The starting design is an antibody Fv modelled against an Escherichia outer membrane autotransporter, possibly a single domain of it.

Target: MNGTAEYSILNDGYQIVQMGGAANQTTLNNGVLQVYGAANEPTIKGGRLIIEKDGITVFAAIEKGGLLEVKEGD

Starting design: VH: EVQLVESGGGLVQPGGSLRLSCAASGFTFSSYAMHWVRQAPGKGLEWVAATLAKTGSTTYADSVKGRFTISADTSKNTAYLQMNSLRAEDTAVYYCAREDIDNDIPFDYWGQGTLVTVSS VL: DIQMTQSPSSLSASVGDRVTITCRASQSIYNFFAWYQQKPGKAPKLLIYSATSLQSGVPSRFSGSRSGTDFTLTISSLQPEDFATYYCQQDFINFTFGQGTKVEIK

Predicted complex (target, then binder):
């Protein structure tokens, strides 16, 4: 998605934040949040937050069992 | 040349503890996740745990949560698996494996394994 | 939990045969999927990642495909070095292996 999403909740889902897009206050309960754009204040209760080469995240909360993967460039 | 060398396996009684090491060479941990995967004798592969040294994040298989702790020491280029409260069903060859985070390539290199036997 | 079910559990084949092995995921895992080869007494070796991508150094007779939650490994012309056990793996939610498929000489 290449716009702005607010307060999304992902349960075993796969979401891509495209370059130029943003996800604000997303909760990932399991699955994958893959970020080419921006993820602001995500909460990762389980699953993987993947910050791609030019992607950014600020104030990420990674709970026990969540993975934060940051690719080269951050 | 990429190499992963496991050590620390052996015979231990139920309820005991053991610490496995995975010494890595030919790469540094920053672009890789380190994993432990085990294989009981004559059985299939079972993933155990993952650590990303760059971010400090970890995750575990349900069968080992609360008993096993994965860690990494980037200064020694070594990953560890601390195994507590061991059970007979933990008997296996334990492999370490790396995941190439930057290129999305899972488990592209594996060590040769270290045997853990949990027996009375 | 995502369960990965391989079929068949074993098969016998001759050198030169076309061999297919299937793996079904219990839910959608997109392309978070890999195939591994393991020979007795050796560590597994990655063959295919992201469902269809051939790992560097793996012969082109190996290929992977996906249809929904069904994944297939194909060996177009079986060679003597291909007799081994093959495992599928998902890496969408944690990392779960299938139970393995043993390919034996006929």
């Amino acid at each position: 998605m290449n716009g702005t999403a607010e307060y999304s909740i992902l349960n075993d889902g796969y979401q891509i934040v495209q370059m130029g897009g943003a996800a604000n206050q997303t909760t990932l309960n399991n699955g994958v949040l893959q970020v080419y754009g921006a993820a602001n204040e995500p909460t990762i209760k389980g699953g993987r937050l993947i910050i791609e080469k030019d992607g950014i995240t600020v104030f990420a909360a990674i709970e026990k069992g969540g993975l934060l993967e940051v690719k080269e460039g951050d | 040349e990429v190499q992963l060398v496991e050590s620390g396996g052996g015979l231990v009684q139920p309820g005991g503890s053991l610490r496995l090491s995975c010494a890595a060479s030919g790469f540094t941990f920053s672009s890789y996740a380190m994993h432990w995967v085990r294989q009981a004798p004559g059985k299939g592969l079972e993933w155990v745990a993952a650590t990303l040294a760059k971010t400090g994040s970890t995750t575990y298989a349900d069968s080992v949560k609360g008993r096993f702790t994965i860690s990494a020491d980037t200064s020694k280029n070594t990953a560890y698996l601390q195994m507590n409260s061991l059970r007979a069903e933990d008997t296996a060859v334990y492999y370490c494996a790396r995941e190439d985070i930057d290129n999305d390539i899972p488990f592209d290199y594996w060590g040769q394994g270290t045997l853990v036997t949990v027996s009375s | 939990d995502i369960q990965m079910t391989q079929s068949p559990s074993s098969l016998s084949a001759s050198v030169g045969d076309r061999v297919t092995i299937t793996c079904r995921a219990s839910q959608s895992i997109y392309n978070f999927f890999a195939w591994y080869q393991q020979k007795p007494g050796k560590a597994p070796k990655l063959l295919i990642y992201s469902a269809t991508s051939l790992q560097s150094g793996v012969p082109s007779r190996f290929s992977g495909s996906r249809s929904g939650t069904d994944f297939t490994l194909t060996i177009s012309s079986l060679q003597p070095e291909d007799f081994a056990t093959y495992y599928c793996q998902q890496d969408f939610i944690n990392f779960t292996f299938g139970q393995g498929t043993k390919v034996e000489i006929k």

Numbering is sequential along each chain; binder residues are marked VH or VL, and unmarked residues are the target's. CDR-H2 lies along Gly65 to Val70, while VL aromatics cover Tyr14 and Val32. VH Glu99 and VH Asp104 form salt bridges with Arg48 and Lys71, respectively. All structures and outcomes here are model predictions, not measurements.

Q: What do VL p.Tyr30Ala and VL p.Asp91Gly do to the starting design?

A: The mutant ranks far lower and cannot be placed reliably. Removing a ring from Tyr14, or loosening the backbone that hydrogen-bonds to Arg48, could be responsible.

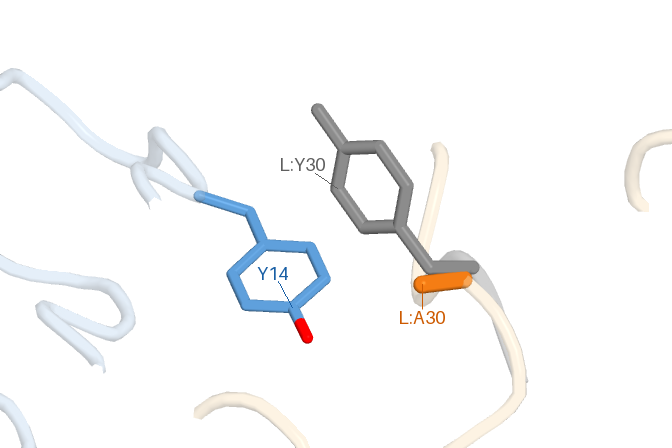
VL p.Tyr30Ala near Tyr14, overlaid on the earlier pose, with the old side chain gray, the new orange and the target blue. Throughout, dashed lines are the polar contacts of just the one model drawn; the text goes by what most predictions agree on, which may be fewer bonds.

Q: How about VH p.Thr58Phe, VH p.Asp102Asn and VL p.Asp91Ser?

A: This is a better predicted binder and becomes the running best. Where threonine only grazed the target, VH Phe58 rests against Lys64 and gains a backbone hydrogen bond with Gly65. The other substitutions preserve their bonds to Glu72 and Arg48 while shedding negative charge, which may also help.

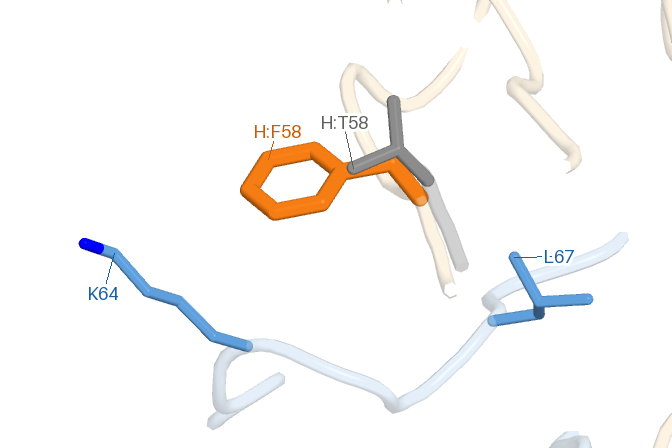
VH p.Thr58Phe with Lys64 and Leu67.

Q: What follows from VH p.Leu52Tyr, VH p.Phe58Ile and VL p.Ser91Thr?

A: The predicted effect is strongly negative. VH Tyr52 trades contact with Leu67 and Glu69 for a hydrogen bond to the Val70 backbone. VL Thr91 still bonds to Arg48, but VH Ile58 disengages and VH Thr59 loses its Gly65 bond, suggesting that CDR-H2 is unseated.

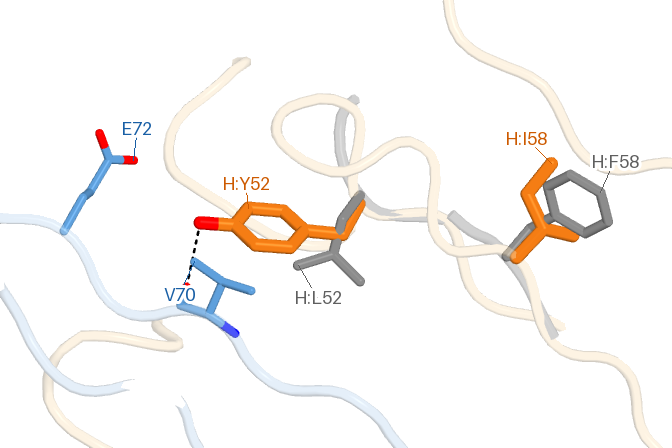
VH p.Leu52Tyr and VH p.Phe58Ile with Val70 and Glu72, the old binder overlaid on the new pose.

Q: How do VH p.Ser57Thr and VL p.Ile93Tyr fare?

A: They are predicted to boost binding, and both carry forward. VH Thr57 keeps the Leu68 backbone bond and reaches Ile62, plausibly through its extra methyl. VL Tyr93 adds a hydrogen bond to Asp12, which isoleucine's side chain cannot make, and extends to Gly31.

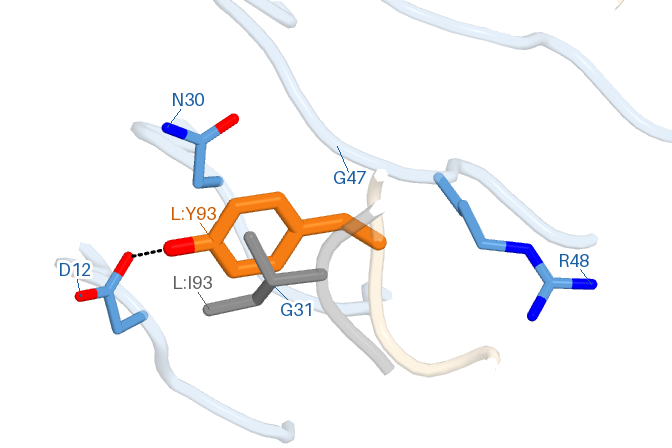
VL p.Ile93Tyr with Asp12, Asn30 and Gly31.

Q: And VH p.Lys54Asn with VL p.Phe32Trp?

A: The ranking is essentially unchanged, so the running best stays. VH Asn54 gives up a salt bridge with Glu72 and most contact with Val70. VL Trp32 keeps Tyr14 but exchanges Val32 for Arg48 and Ile50. Gains and losses may cancel.

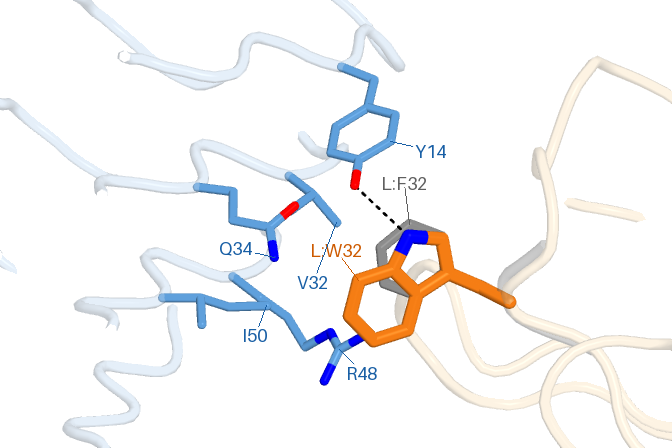
VL p.Phe32Trp with Tyr14, Val32, Arg48 and Ile50.

Q: What happens with VH p.Thr57Leu and VL p.Phe92Lys?

A: The mutant is a much poorer predicted binder, with no dependable placement. Lysine puts a charge where a ring covered Tyr14 and Val32, and leucine removes a hydroxyl beside the Leu68 backbone; either could matter.

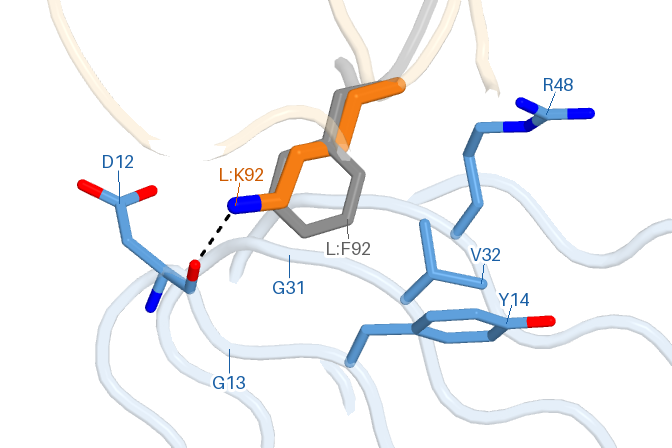
VL p.Phe92Lys with Asp12, Tyr14 and Val32.

Q: Where do VH p.Thr55Ser and VH p.Asp104Asn lead?

A: To a far lower rank. VH Ser55 retains threonine's Leu68 contacts, whereas VH Asn104 reduces the Lys71 salt bridge to a hydrogen bond. The lost charge pairing is the likelier cause, though it is not tested alone.

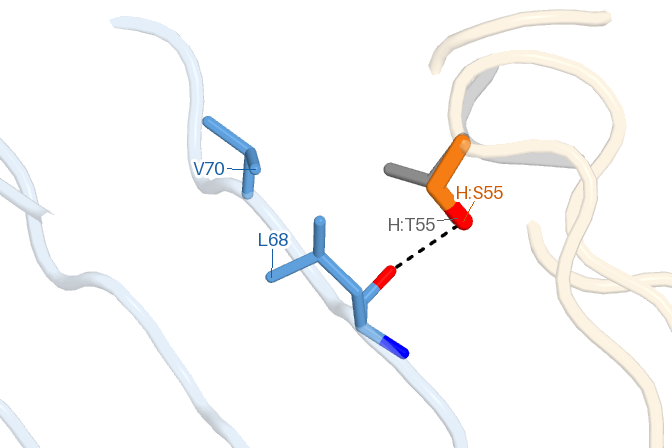
VH p.Thr55Ser with Leu68 and Val70.

Q: What about VH p.Ala33Leu and VL p.Ser91Asn?

A: The predicted effect is positive, giving a new running best. VH Leu33 reaches Leu67 and Glu69, apparently filling space that alanine left empty, although VH Leu52 lets go of Leu67. VH Glu99 no longer sits close to the like-charged Glu69, and VL Asn91 maintains the Arg48 bond.

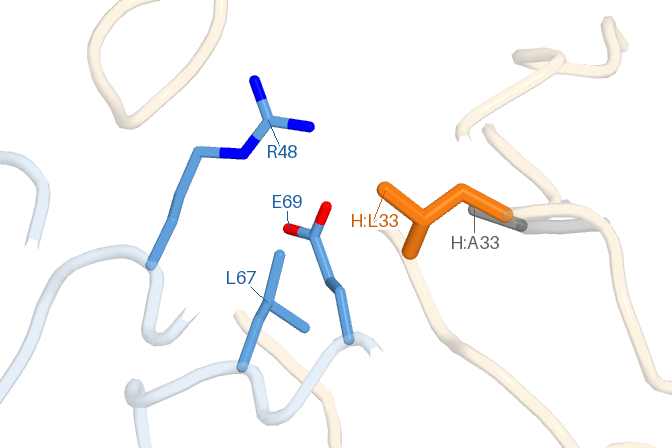
VH p.Ala33Leu with Arg48, Leu67 and Glu69.

Q: How does the design respond to VH p.Phe58Tyr and VL p.Phe32Val?

A: It ranks lower. VH Tyr58 reproduces phenylalanine's contacts, but VL Val32 falls short of the target's Tyr14 and Val32, which points to the lost VL ring.

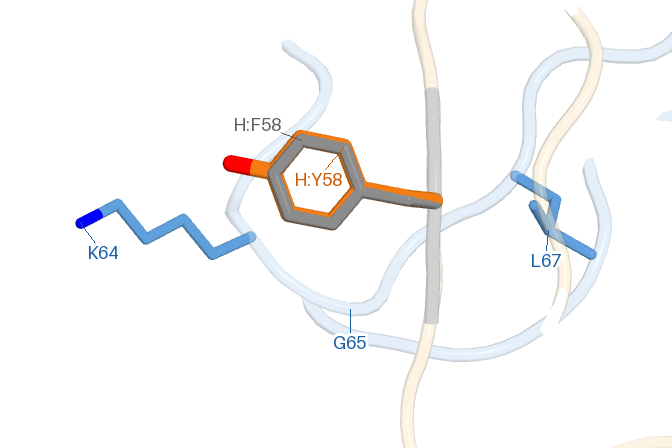
VH p.Phe58Tyr with Lys64, Gly65 and Leu67.

Q: What comes of VH p.Thr59Tyr and VL p.Asn91Phe?

A: They are predicted to diminish binding sharply. VH Tyr59 still touches Gly65 and Leu67, but both it and VH Phe58 lose their hydrogen bonds to Gly65. Tyrosine's hydroxyl probably sits too far out to replace threonine's. VL Phe91 keeps the Arg48 bond.

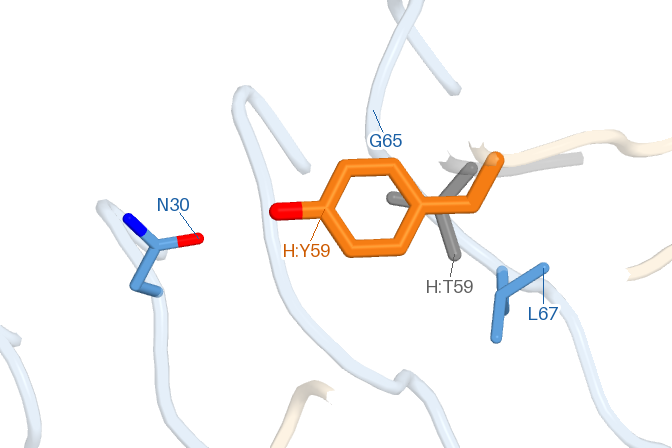
VH p.Thr59Tyr with Asn30, Gly65 and Leu67.

Q: Suppose VH p.Phe58Arg, VL p.Phe92Leu and VL p.Tyr93Trp are combined?

A: The result ranks far lower, and its position is uncertain. Arginine could repel Lys64, leucine offers Tyr14 less surface, and tryptophan lacks tyrosine's hydroxyl for Asp12, but their effects cannot be separated.

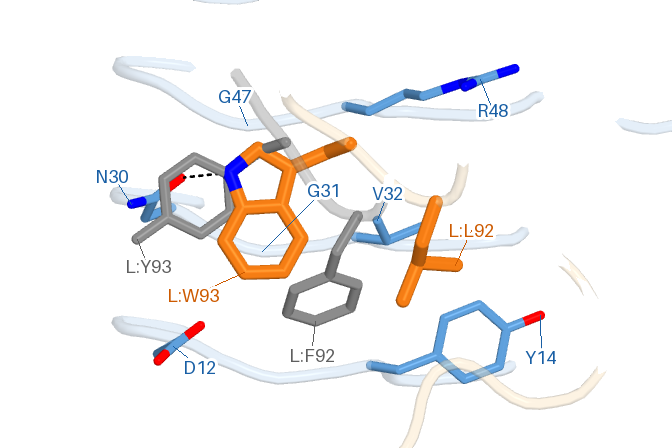
VL p.Tyr93Trp and VL p.Phe92Leu with Asp12, Tyr14, Asn30 and Val32.

Q: What is the effect of VH p.Thr55Arg and VL p.Asn91Gln?

A: The mutant is a poorer predicted binder. VH Arg55 gains Val70 contact and a Glu72 salt bridge but forfeits the Leu68 backbone bond, perhaps an unequal trade. VL Gln91 still bonds to Arg48, while VH Glu99 again approaches Glu69.

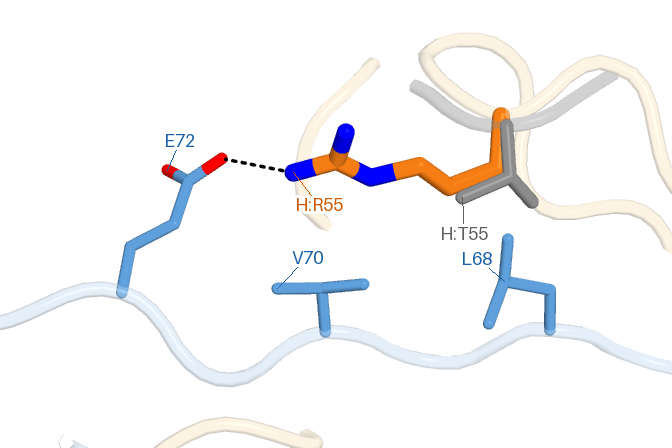
VH p.Thr55Arg with Leu68, Val70 and Glu72.

Q: How do VH p.Ala50Val, VH p.Thr59Val and VH p.Asp104Val compare?

A: Their predicted effect is heavily negative. VH Val50 gains contact with Leu67, but VH Val59 has no hydroxyl for Gly65, and VH Val104 has no charge for Lys71. VH Phe58 also loses its hold. Added grease seems a poor replacement for these polar anchors.

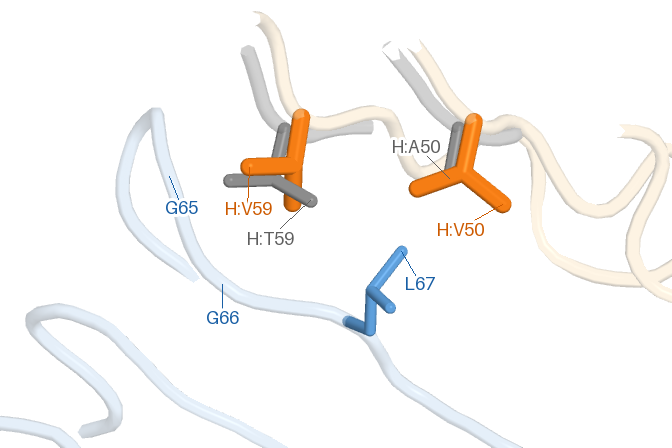
VH p.Thr59Val and VH p.Ala50Val with Gly65, Gly66 and Leu67.

Q: What do VH p.Ile101Thr and VL p.Phe92Met bring?

A: A lower rank. VH Thr101 stays against Glu69, but VL Met92 keeps only Gly13 and Tyr14, abandoning Asp12, Gly31 and Val32. A flexible chain seems to cover this patch less well than a flat ring.

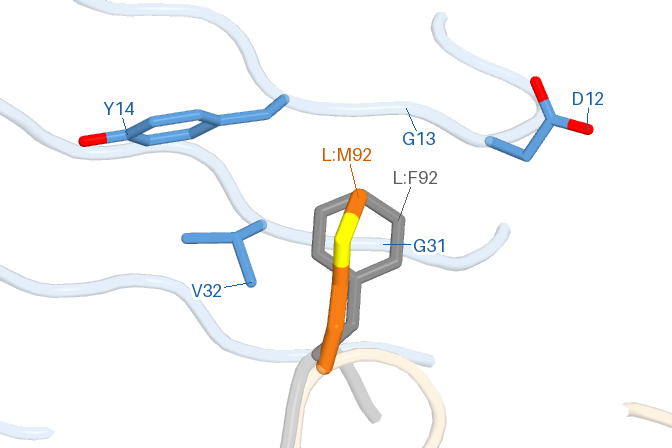
VL p.Phe92Met with Asp12, Gly13, Tyr14, Gly31 and Val32.

Q: And VH p.Asp104Pro with VL p.Phe92Leu?

A: These are predicted to diminish binding greatly, and the model settles on no clear arrangement. The Lys71 charge partner and the ring over Tyr14 disappear together, and proline may also distort CDR-H3.

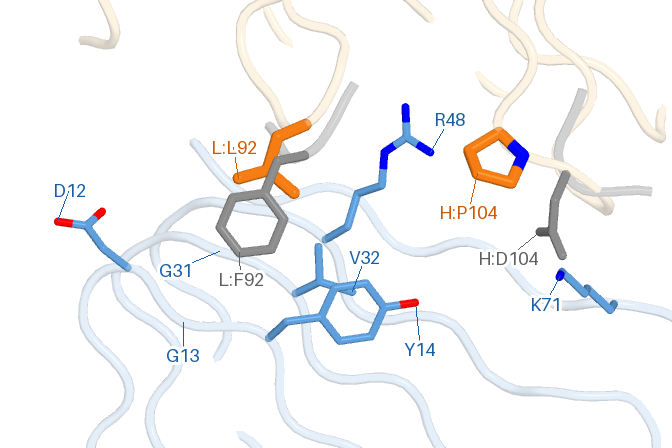
VL p.Phe92Leu and VH p.Asp104Pro with Tyr14, Val32, Arg48 and Lys71.

Q: How do VH p.Asn102Ser and VL p.Phe95Leu perform?

A: The mutant ranks lower. VH Ser102 loses the bond to the Glu72 backbone, and VL Leu95 withdraws from Arg48 and Leu67. Both smaller side chains appear to lack the reach.

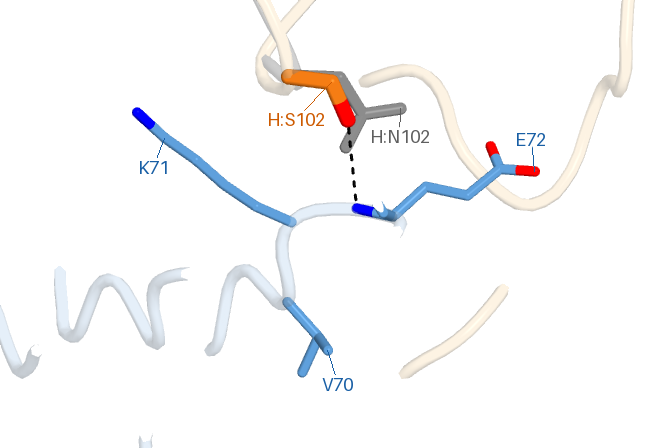
VH p.Asn102Ser with Val70, Lys71 and Glu72.

The overall best ranks far above the start and has a confidently modelled interface. It carries VH p.Ala33Leu, VH p.Ser57Thr, VH p.Thr58Phe, VH p.Asp102Asn, VL p.Asp91Asn and VL p.Ile93Tyr.

Final design: VH: EVQLVESGGGLVQPGGSLRLSCAASGFTFSSYLMHWVRQAPGKGLEWVAATLAKTGTFTYADSVKGRFTISADTSKNTAYLQMNSLRAEDTAVYYCAREDINNDIPFDYWGQGTLVTVSS VL: DIQMTQSPSSLSASVGDRVTITCRASQSIYNFFAWYQQKPGKAPKLLIYSATSLQSGVPSRFSGSRSGTDFTLTISSLQPEDFATYYCQQNFYNFTFGQGTKVEIK

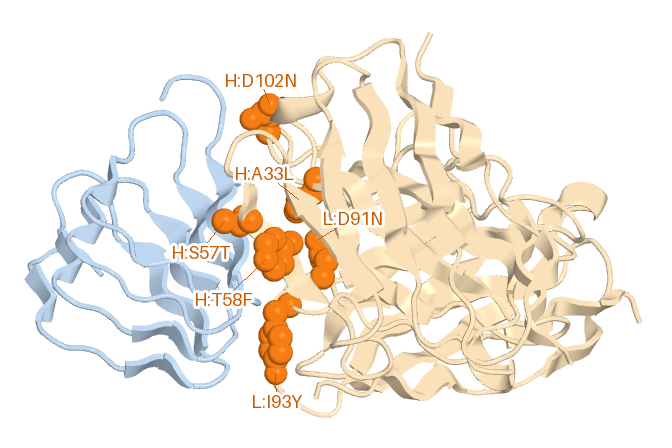
The final complex, target pale blue and binder pale orange, with side chains that differ from the start as orange spheres.

Because substitutions always come in groups, preferences at single positions are inferences. Along Gly65 to Leu68, the predictions favor short hydroxyl side chains at VH 55, 57 and 59 that bond to the target's backbone. Nearby, they favor an aromatic at VH 58 against Lys64 and leucine at VH 33 over Leu67 and Glu69. In CDR-H3, they favor retaining VH Glu99 for Arg48, VH Asp104 for Lys71 and VH Asn102 for the Glu72 backbone.

Around Asp12, Tyr14 and Val32, the predictions favor rings at VL 30, 32 and 92, with VL Tyr93 supplying a hydrogen bond and VL Phe95 reaching Arg48 and Leu67. VL 91 bonds through its backbone, and the improving mutants carry serine or asparagine there. The changes to avoid are replacing these rings with non-aromatic side chains, neutralizing VH Asp104, and giving up backbone hydrogen bonds for bulk or charge.